Engineer: The target is bacterial ribonuclease HII, which cleaves RNA in RNA–DNA hybrids.

Target sequence: MLSHERRLWADGYERVAGLDEAGRGCLAGPVVAAAVIMPPQVEITAIQDSKALSEGQRLDARATIEDEAVAASIARCSPTEIDDRNILQAALEAMRRAASGCRPPPDFVLVDGNQWDRNLVDAPWPHETVVKGDAKSQSIAAASILAKTERDALMRDLHEAHPEYDWASNVGYPTQQHYDALREHGATPHHRQSFTLFRD

Starting minibinder: NKEDIDKAFKLAQKIKKKYKEDGDKEAFIEAIRKFLKLARKRGIKKEFIIFMVFYALVEFEEDDDLFLRVLEVMNQ

Structure prediction before any mutation:
């Protein structure tokens, strides 16, 4: 999982950050992004895409990432920010914020997906998008784990305040239970109200 | 009303199921477009419309092209 990083290290980049977000497809809660700079000569076999790991494995991997990373930064965009922008722009902005928070700063960013080129005219870093990057890049996989674990914790906190939506289980995704709760109780301020369908 | 909302949710479920079976991305996008037009005409509240589109899309969210195209249709 280091072919992208090894190529960039060979090209002279030293602080290659992997970027990923969590919660882009959710109906409630923030979108969360992470940026992780891993050391060049360390391969961490516990780091895999977050979808292949159990919850316990992700938490163990997060602890390892936090111990081993050169830098790690987490940022988010709230439901209000998502409504003011759109979910695509909000996810990209969360990733930009996360990368901006890295100390030391990155000198190159590897971004999960294929949308970065369309929306980052003002980002300061050279970049490369990697489709399914959380399965192909150790740095992106590390970011995926941090974003996912952070977002899941935030949704558990929201569940304590609003237990009827089952956010501890569905983490804001559109399940049958989430639908039933929406019908019964209506939307909350934590629900995203505009995936740009009804712009004024 | 609740009956219209429940009928719309069943339609979203059918759209999801058909795409799982045939993988026809163009047919899926067209079905979403028709769904939005119908739901808007019936006065279904936007939080339910958004829910139902993302219900249909969620198992396929890693397909960035599909995700982007659904967002573009929702913006029309």

What is the site like?

Analyst: The target offers a largely hydrophobic surface around L27, P174, Y179, L182 and F195, met mainly by binder helix 3. Helix 1 lies by the target's Y179 and R183, and helix 4 by its R24, I87 and Q115. All structures and binding effects here are computed, and none is measured.

Engineer: Each mutant is compared with the baseline, the best design so far. Binder M52, in helix 3, grazes target Y179, and L68, in helix 4, rests against Q115. Are M52->F and L68->E predicted to harm or help the complex?

Analyst: To help, so both enter the baseline. F52 lies against Y179, while E68 hydrogen-bonds to Q115 and forms a salt bridge with R118. An aromatic partner for tyrosine and an acid beside arginine both make sense, though their contributions cannot be separated.

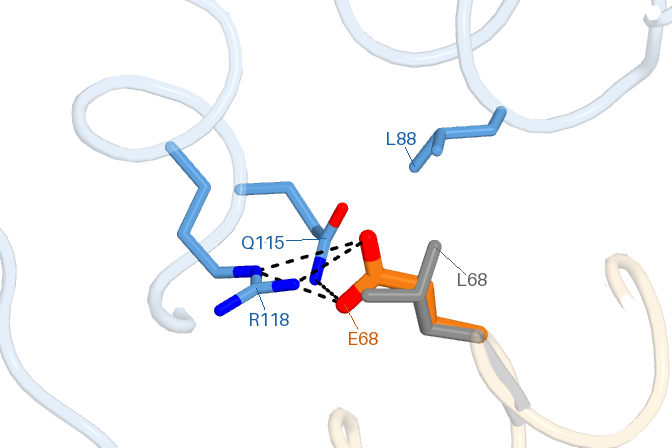
L68->E near target L88, Q115 and R118, with the old side chain gray, the new one orange and target residues blue. Throughout, dashed lines are the polar contacts of just the one model drawn; the text follows the consensus of the predictions, so the two can differ.

Engineer: Binder F67, in helix 4, contacts target R24 and I87, and E68 has those polar partners. Would F67->V with E68->D make the binder better?

Analyst: Probably not; the prediction is worse. V67 only brushes R24, and D68 loses the hydrogen bond and salt bridge. Both side chains seem too short.

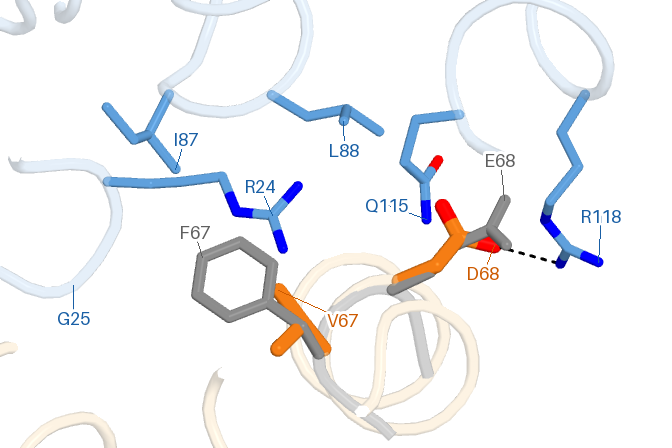
F67->V and E68->D near target R24, I87, Q115 and R118.

Engineer: Binder Q13, in helix 1, skims target Q176, and Y55, in helix 3, sits against P174. Would you expect Q13->F with Y55->A to destabilise the complex?

Analyst: Yes, it is likely destabilised. F13 finds no lasting partner. A55 still meets P174, but presumably covers less of it than a tyrosine ring does.

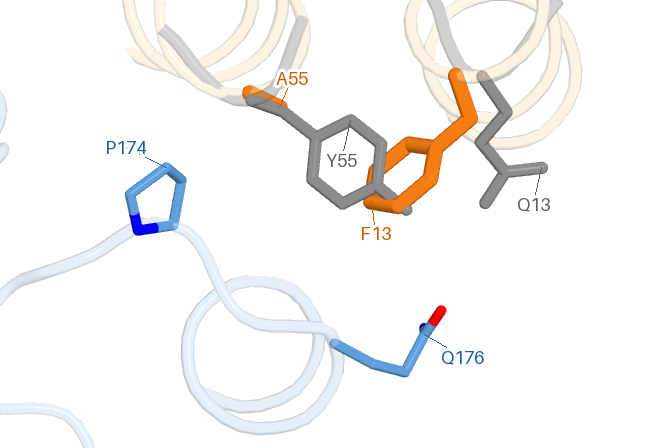
Q13->F and Y55->A with target P174 and Q176.

Engineer: Binder F51, in helix 3, nestles among target L27, P174, H178, Y179 and L182, while N75, in helix 4, lightly touches F195 to L197. What happens to predicted affinity with F51->L and N75->G?

Analyst: It falls. L51 loses P174 and H178, suggesting that leucine underfills the pocket. G75 only grazes L197 and F198, and glycine may also loosen the helix.

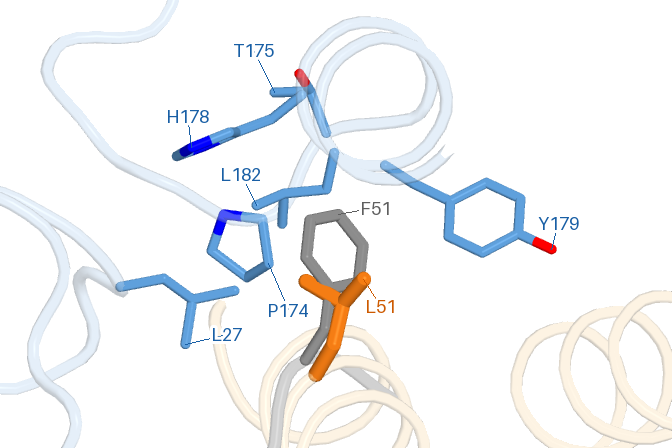
F51->L among target L27, P174, H178, Y179 and L182.

Engineer: Binder I50, in helix 3, leans on target F195, and F67 on R24 and I87. Tell me whether I50->E with F67->N leaves predicted binding better or worse.

Analyst: Far worse, with no reliable placement of the binder. Polar groups at these greasy contacts are probably costly to bury, though either mutation could be responsible.

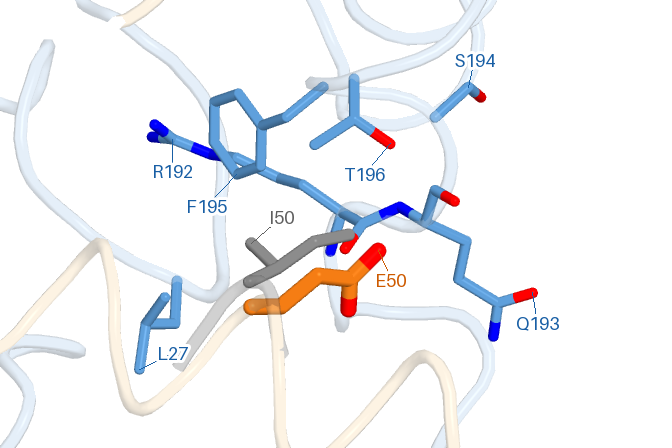
I50->E, overlaid on the baseline pose, near target L27, Q193 and F195.

Engineer: Binder F54, in helix 3, covers target G25, L27 and F195. D64, in helix 4, forms a salt bridge with R24 and hydrogen-bonds to the N114 backbone. Are F54->L and D64->H harmful or helpful?

Analyst: Harmful, in the prediction. L54 loses G25, and H64 merely rests against R24, giving up both polar links. Binder E61 also loses its backbone hydrogen bond to R24. The missing acid and the smaller side chain could each matter.

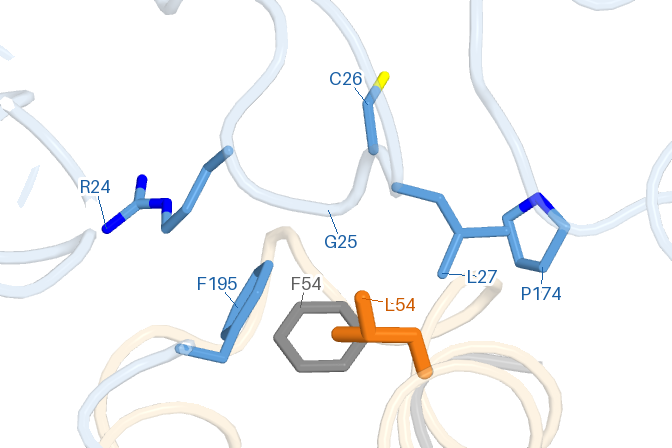
F54->L near target G25, L27 and F195.

Engineer: Binder I50 and F54 share target F195. Would I50->V with F54->M improve the binder?

Analyst: Probably not; predicted binding looks unchanged, so the baseline stays. V50 just brushes L27, R192 and Q193, while M54 keeps G25 and L27. Both let go of F195, and the contacts do not explain why that is tolerated.

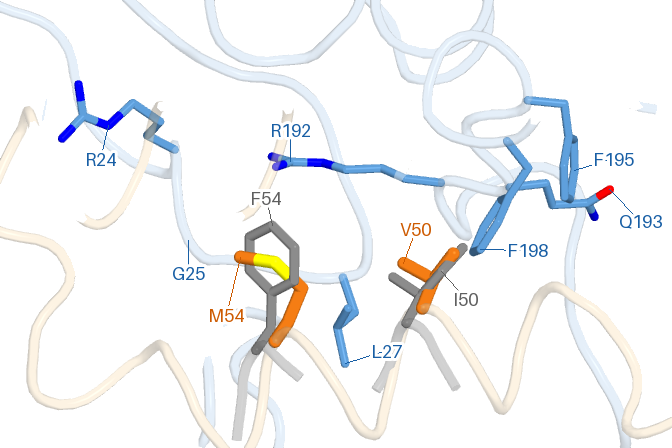
I50->V and F54->M near target G25, L27, Q193 and F195.

Engineer: Binder K46, in helix 3, grazes target Q193, and F67 still meets R24 and I87. Would you expect K46->W with F67->Q to destabilise the complex?

Analyst: Yes, severely; no trustworthy complex is predicted. Tryptophan may crowd the target, or glutamine may fail to replace the ring. Every mutant replacing F67 has fared worse, though always with a second mutation.

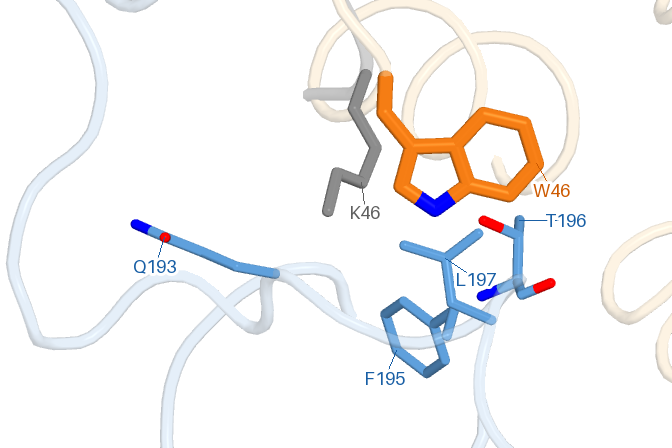
K46->W, overlaid on the baseline pose, near target Q193, F195 and L197.

Engineer: Besides K46 near target Q193, the binder has M74, in helix 4, against F195. How does predicted affinity respond to K46->E with M74->F?

Analyst: It falls sharply, and the binder's position becomes uncertain. A rigid ring may not fit where flexible methionine does, or the charge reversal may be unwelcome.

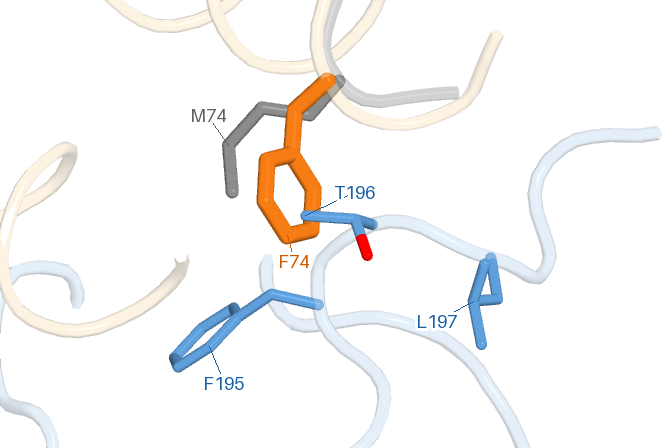
M74->F, overlaid on the baseline pose, near target F195, T196 and L197.

Engineer: Binder R42, in helix 2, makes no persistent target contact, and L71, in helix 4, touches I87 and L88. Is modelled binding better or worse with R42->K and L71->I?

Analyst: Better, and both join the baseline. K42 remains off the target and I71 keeps the same partners. However, binder R40 now hydrogen-bonds to the L197 backbone and lies along L197 and F198. A subtle repositioning may explain the gain, but neither mutation can be singled out.

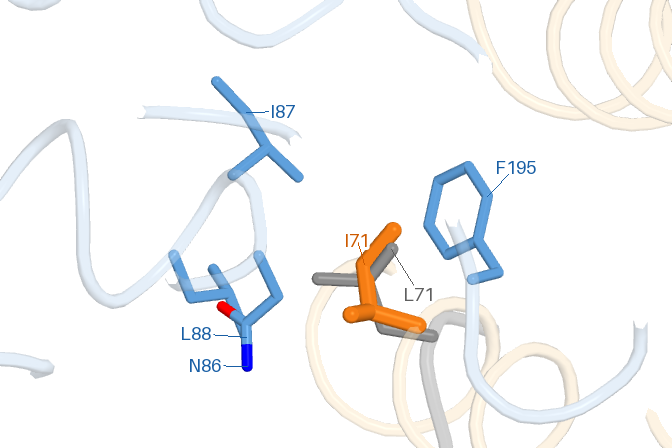
L71->I near target I87, L88 and F195.

Engineer: Binder E47, in helix 3, contacts target L182 and A187, and F54 covers G25, L27 and F195. Do E47->L and F54->M harm or help?

Analyst: They are predicted to do substantial harm. L47 keeps only L182, M54 loses F195, and binder L36 and R40 release L197. F54->M was tolerated in an earlier pairing, which casts suspicion on E47->L, although the baseline has since changed.

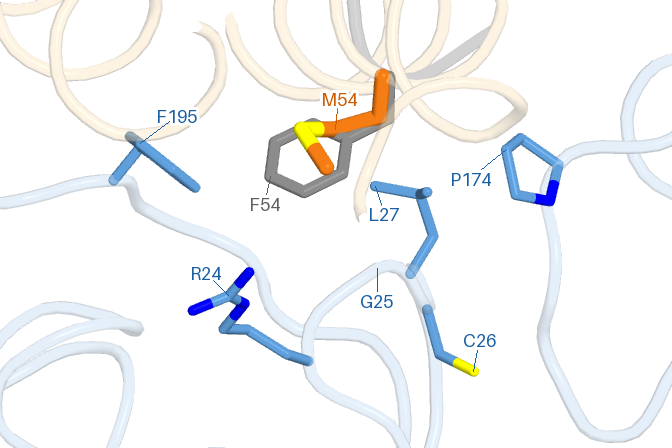
F54->M near target G25, L27, P174 and F195.

Engineer: In binder helix 1, I5 rests on target Y179 and K16 has no regular partner. Would I5->E with K16->H make a better binder?

Analyst: Probably not; the prediction is about level, and neither is kept. E5 trades Y179 for a salt bridge with R183, H16 stays clear of the target, and binder L36 and R40 leave L197. Gains and losses may cancel.

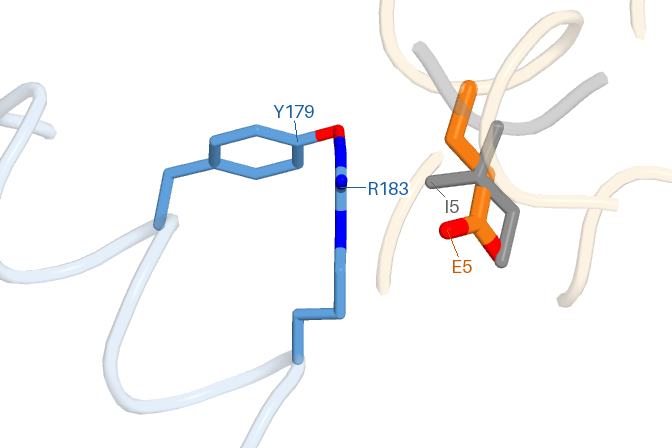
I5->E with target Y179 and R183.

Engineer: Binder M74 now contacts target F195 and F198, with a backbone hydrogen bond to L197. F54 still spans G25, L27 and F195. Should F54->M with M74->L destabilise the complex?

Analyst: Yes, that is the prediction. M54 loses F195, L74 keeps only F195, and binder R40 loses its hydrogen bond to L197. Branched leucine may lack methionine's reach.

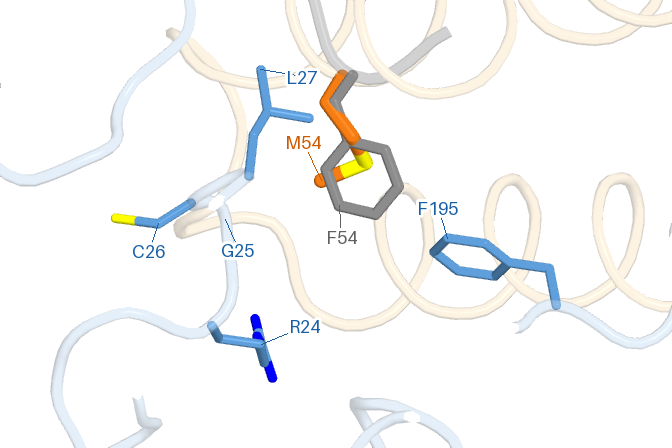
F54->M beside target G25, L27 and F195.

Engineer: Binder K46 now lies against target Q193 and F198. What happens to computed affinity with K46->R and, at that same G25, L27 and F195 patch, F54->M?

Analyst: It falls. R46 keeps the lysine's partners, but M54 loses F195 and binder R40 no longer lies along L197 and F198. Since arginine preserves charge and contacts, methionine is the likelier cause.

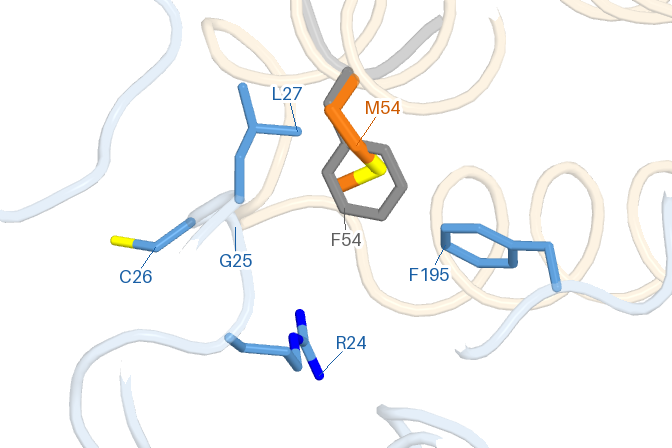
F54->M with target R24, G25, L27 and F195.

Engineer: Binder K46 touches target Q193 and F198, and I71 touches I87 and L88. Do K46->L and I71->L leave predicted binding better or worse?

Analyst: Worse. L46 only skims Q193, and binder R40 and I49 also lose F198. L71 keeps its partners and adds F195, so the thinner cover over F198 seems the better explanation.

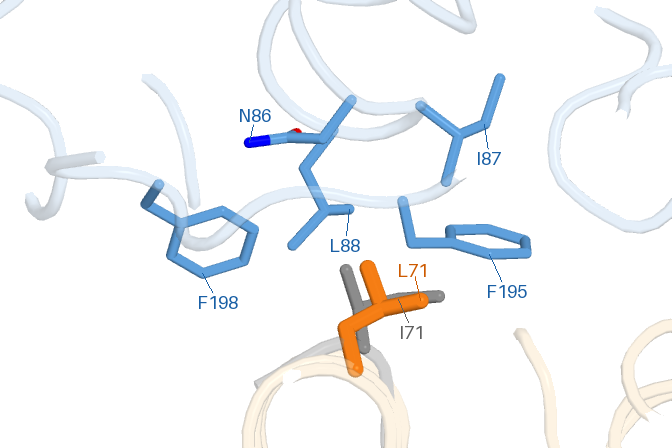
I71->L near target I87, L88, F195 and F198.

Engineer: Binder E62, in the loop before helix 4, forms a salt bridge with target K51, while F54 has its usual partners. Are F54->M and E62->D harmful or helpful?

Analyst: Harmful, as modelled. M54 retains G25, L27 and F195 this time, but D62 loses the salt bridge, probably because it is shorter. Binder L36 and R40 also come away from L197.

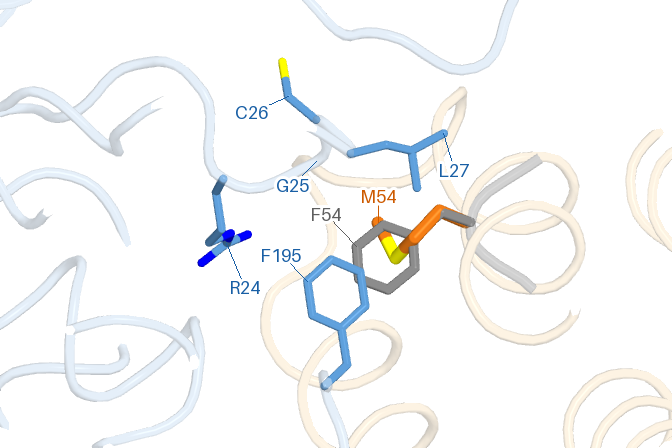
F54->M near target G25, C26, L27 and F195.

Engineer: Binder I5 sits on target Y179, and K46 on Q193 and F198. Would I5->E with K46->R improve the binder?

Analyst: Probably not; predicted binding is about equal, so the baseline stands. E5 again pairs with R183, and R46 keeps Q193 and F198. That tolerance supports suspecting F54->M in its pairing with K46->R.

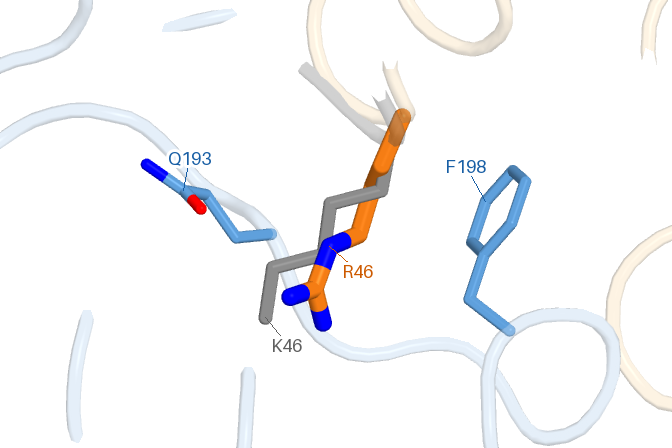
K46->R with target Q193 and F198.

Engineer: In binder helix 3, F52 contacts target Y179, and V58 contacts Y173 and P174. Would you expect F52->D with V58->F to destabilise the complex?

Analyst: Yes, greatly; the prediction settles on no dependable arrangement. Aspartate may bury a charge where a ring was, and phenylalanine may overfill the valine's space.

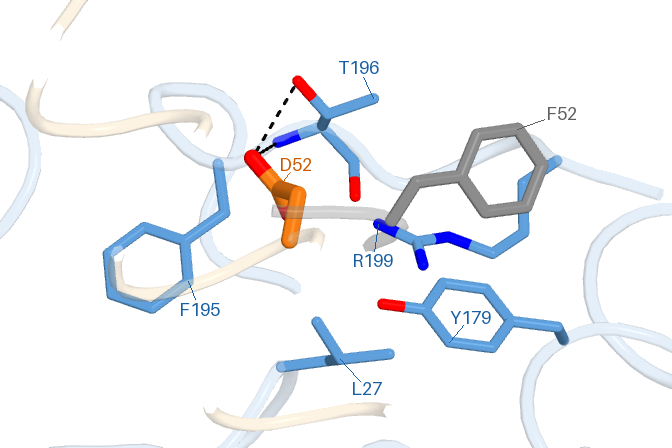
F52->D with target L27, Y179 and F195.

Engineer: Which design is best overall?

Analyst: The one carrying R42->K, M52->F, L68->E and L71->I. It is predicted to bind far better than the start, with a confidently modelled interface.

Final sequence: NKEDIDKAFKLAQKIKKKYKEDGDKEAFIEAIRKFLKLARKKGIKKEFIIFFVFYALVEFEEDDDLFERVIEVMNQ

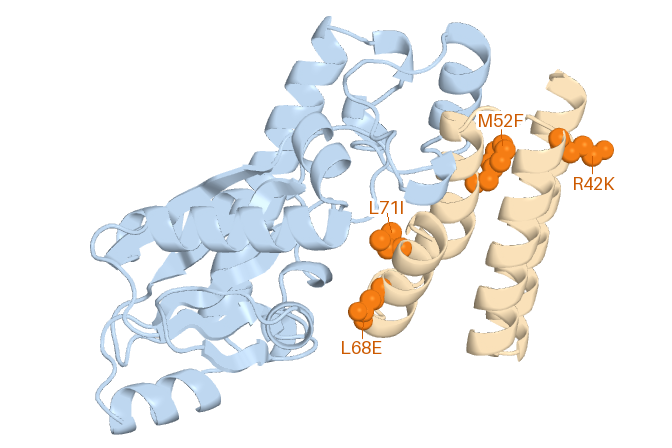
The final complex, with the target pale blue, the binder pale orange and side chains that differ from the start as orange spheres.

Engineer: So what does this target want from a binder?

Analyst: Allowing for the paired mutations, the predictions favor an aromatic core: binder F51 in the pocket around target L27, P174 and Y179, F52 against Y179, F54 over G25 and F195, Y55 on P174, and F67 against R24 and I87. Around it they favor aliphatic side chains at binder positions 50, 58 and 71, with methionine at 74.

At the rim, they favor binder acids that reach target bases: E62 to K51, D64 to R24 and E68 to R118. Binder E47 seems worth keeping beside L182. The target's L197 and F198 appear best covered by binder R40, M74 and a long basic residue at 46, while binder position 5 tolerates isoleucine or glutamate.

They disfavor shrinking the aromatics, shortening those glutamates, putting polar groups at binder positions 50, 52 or 67, and adding bulky rings at 46, 58 or 74.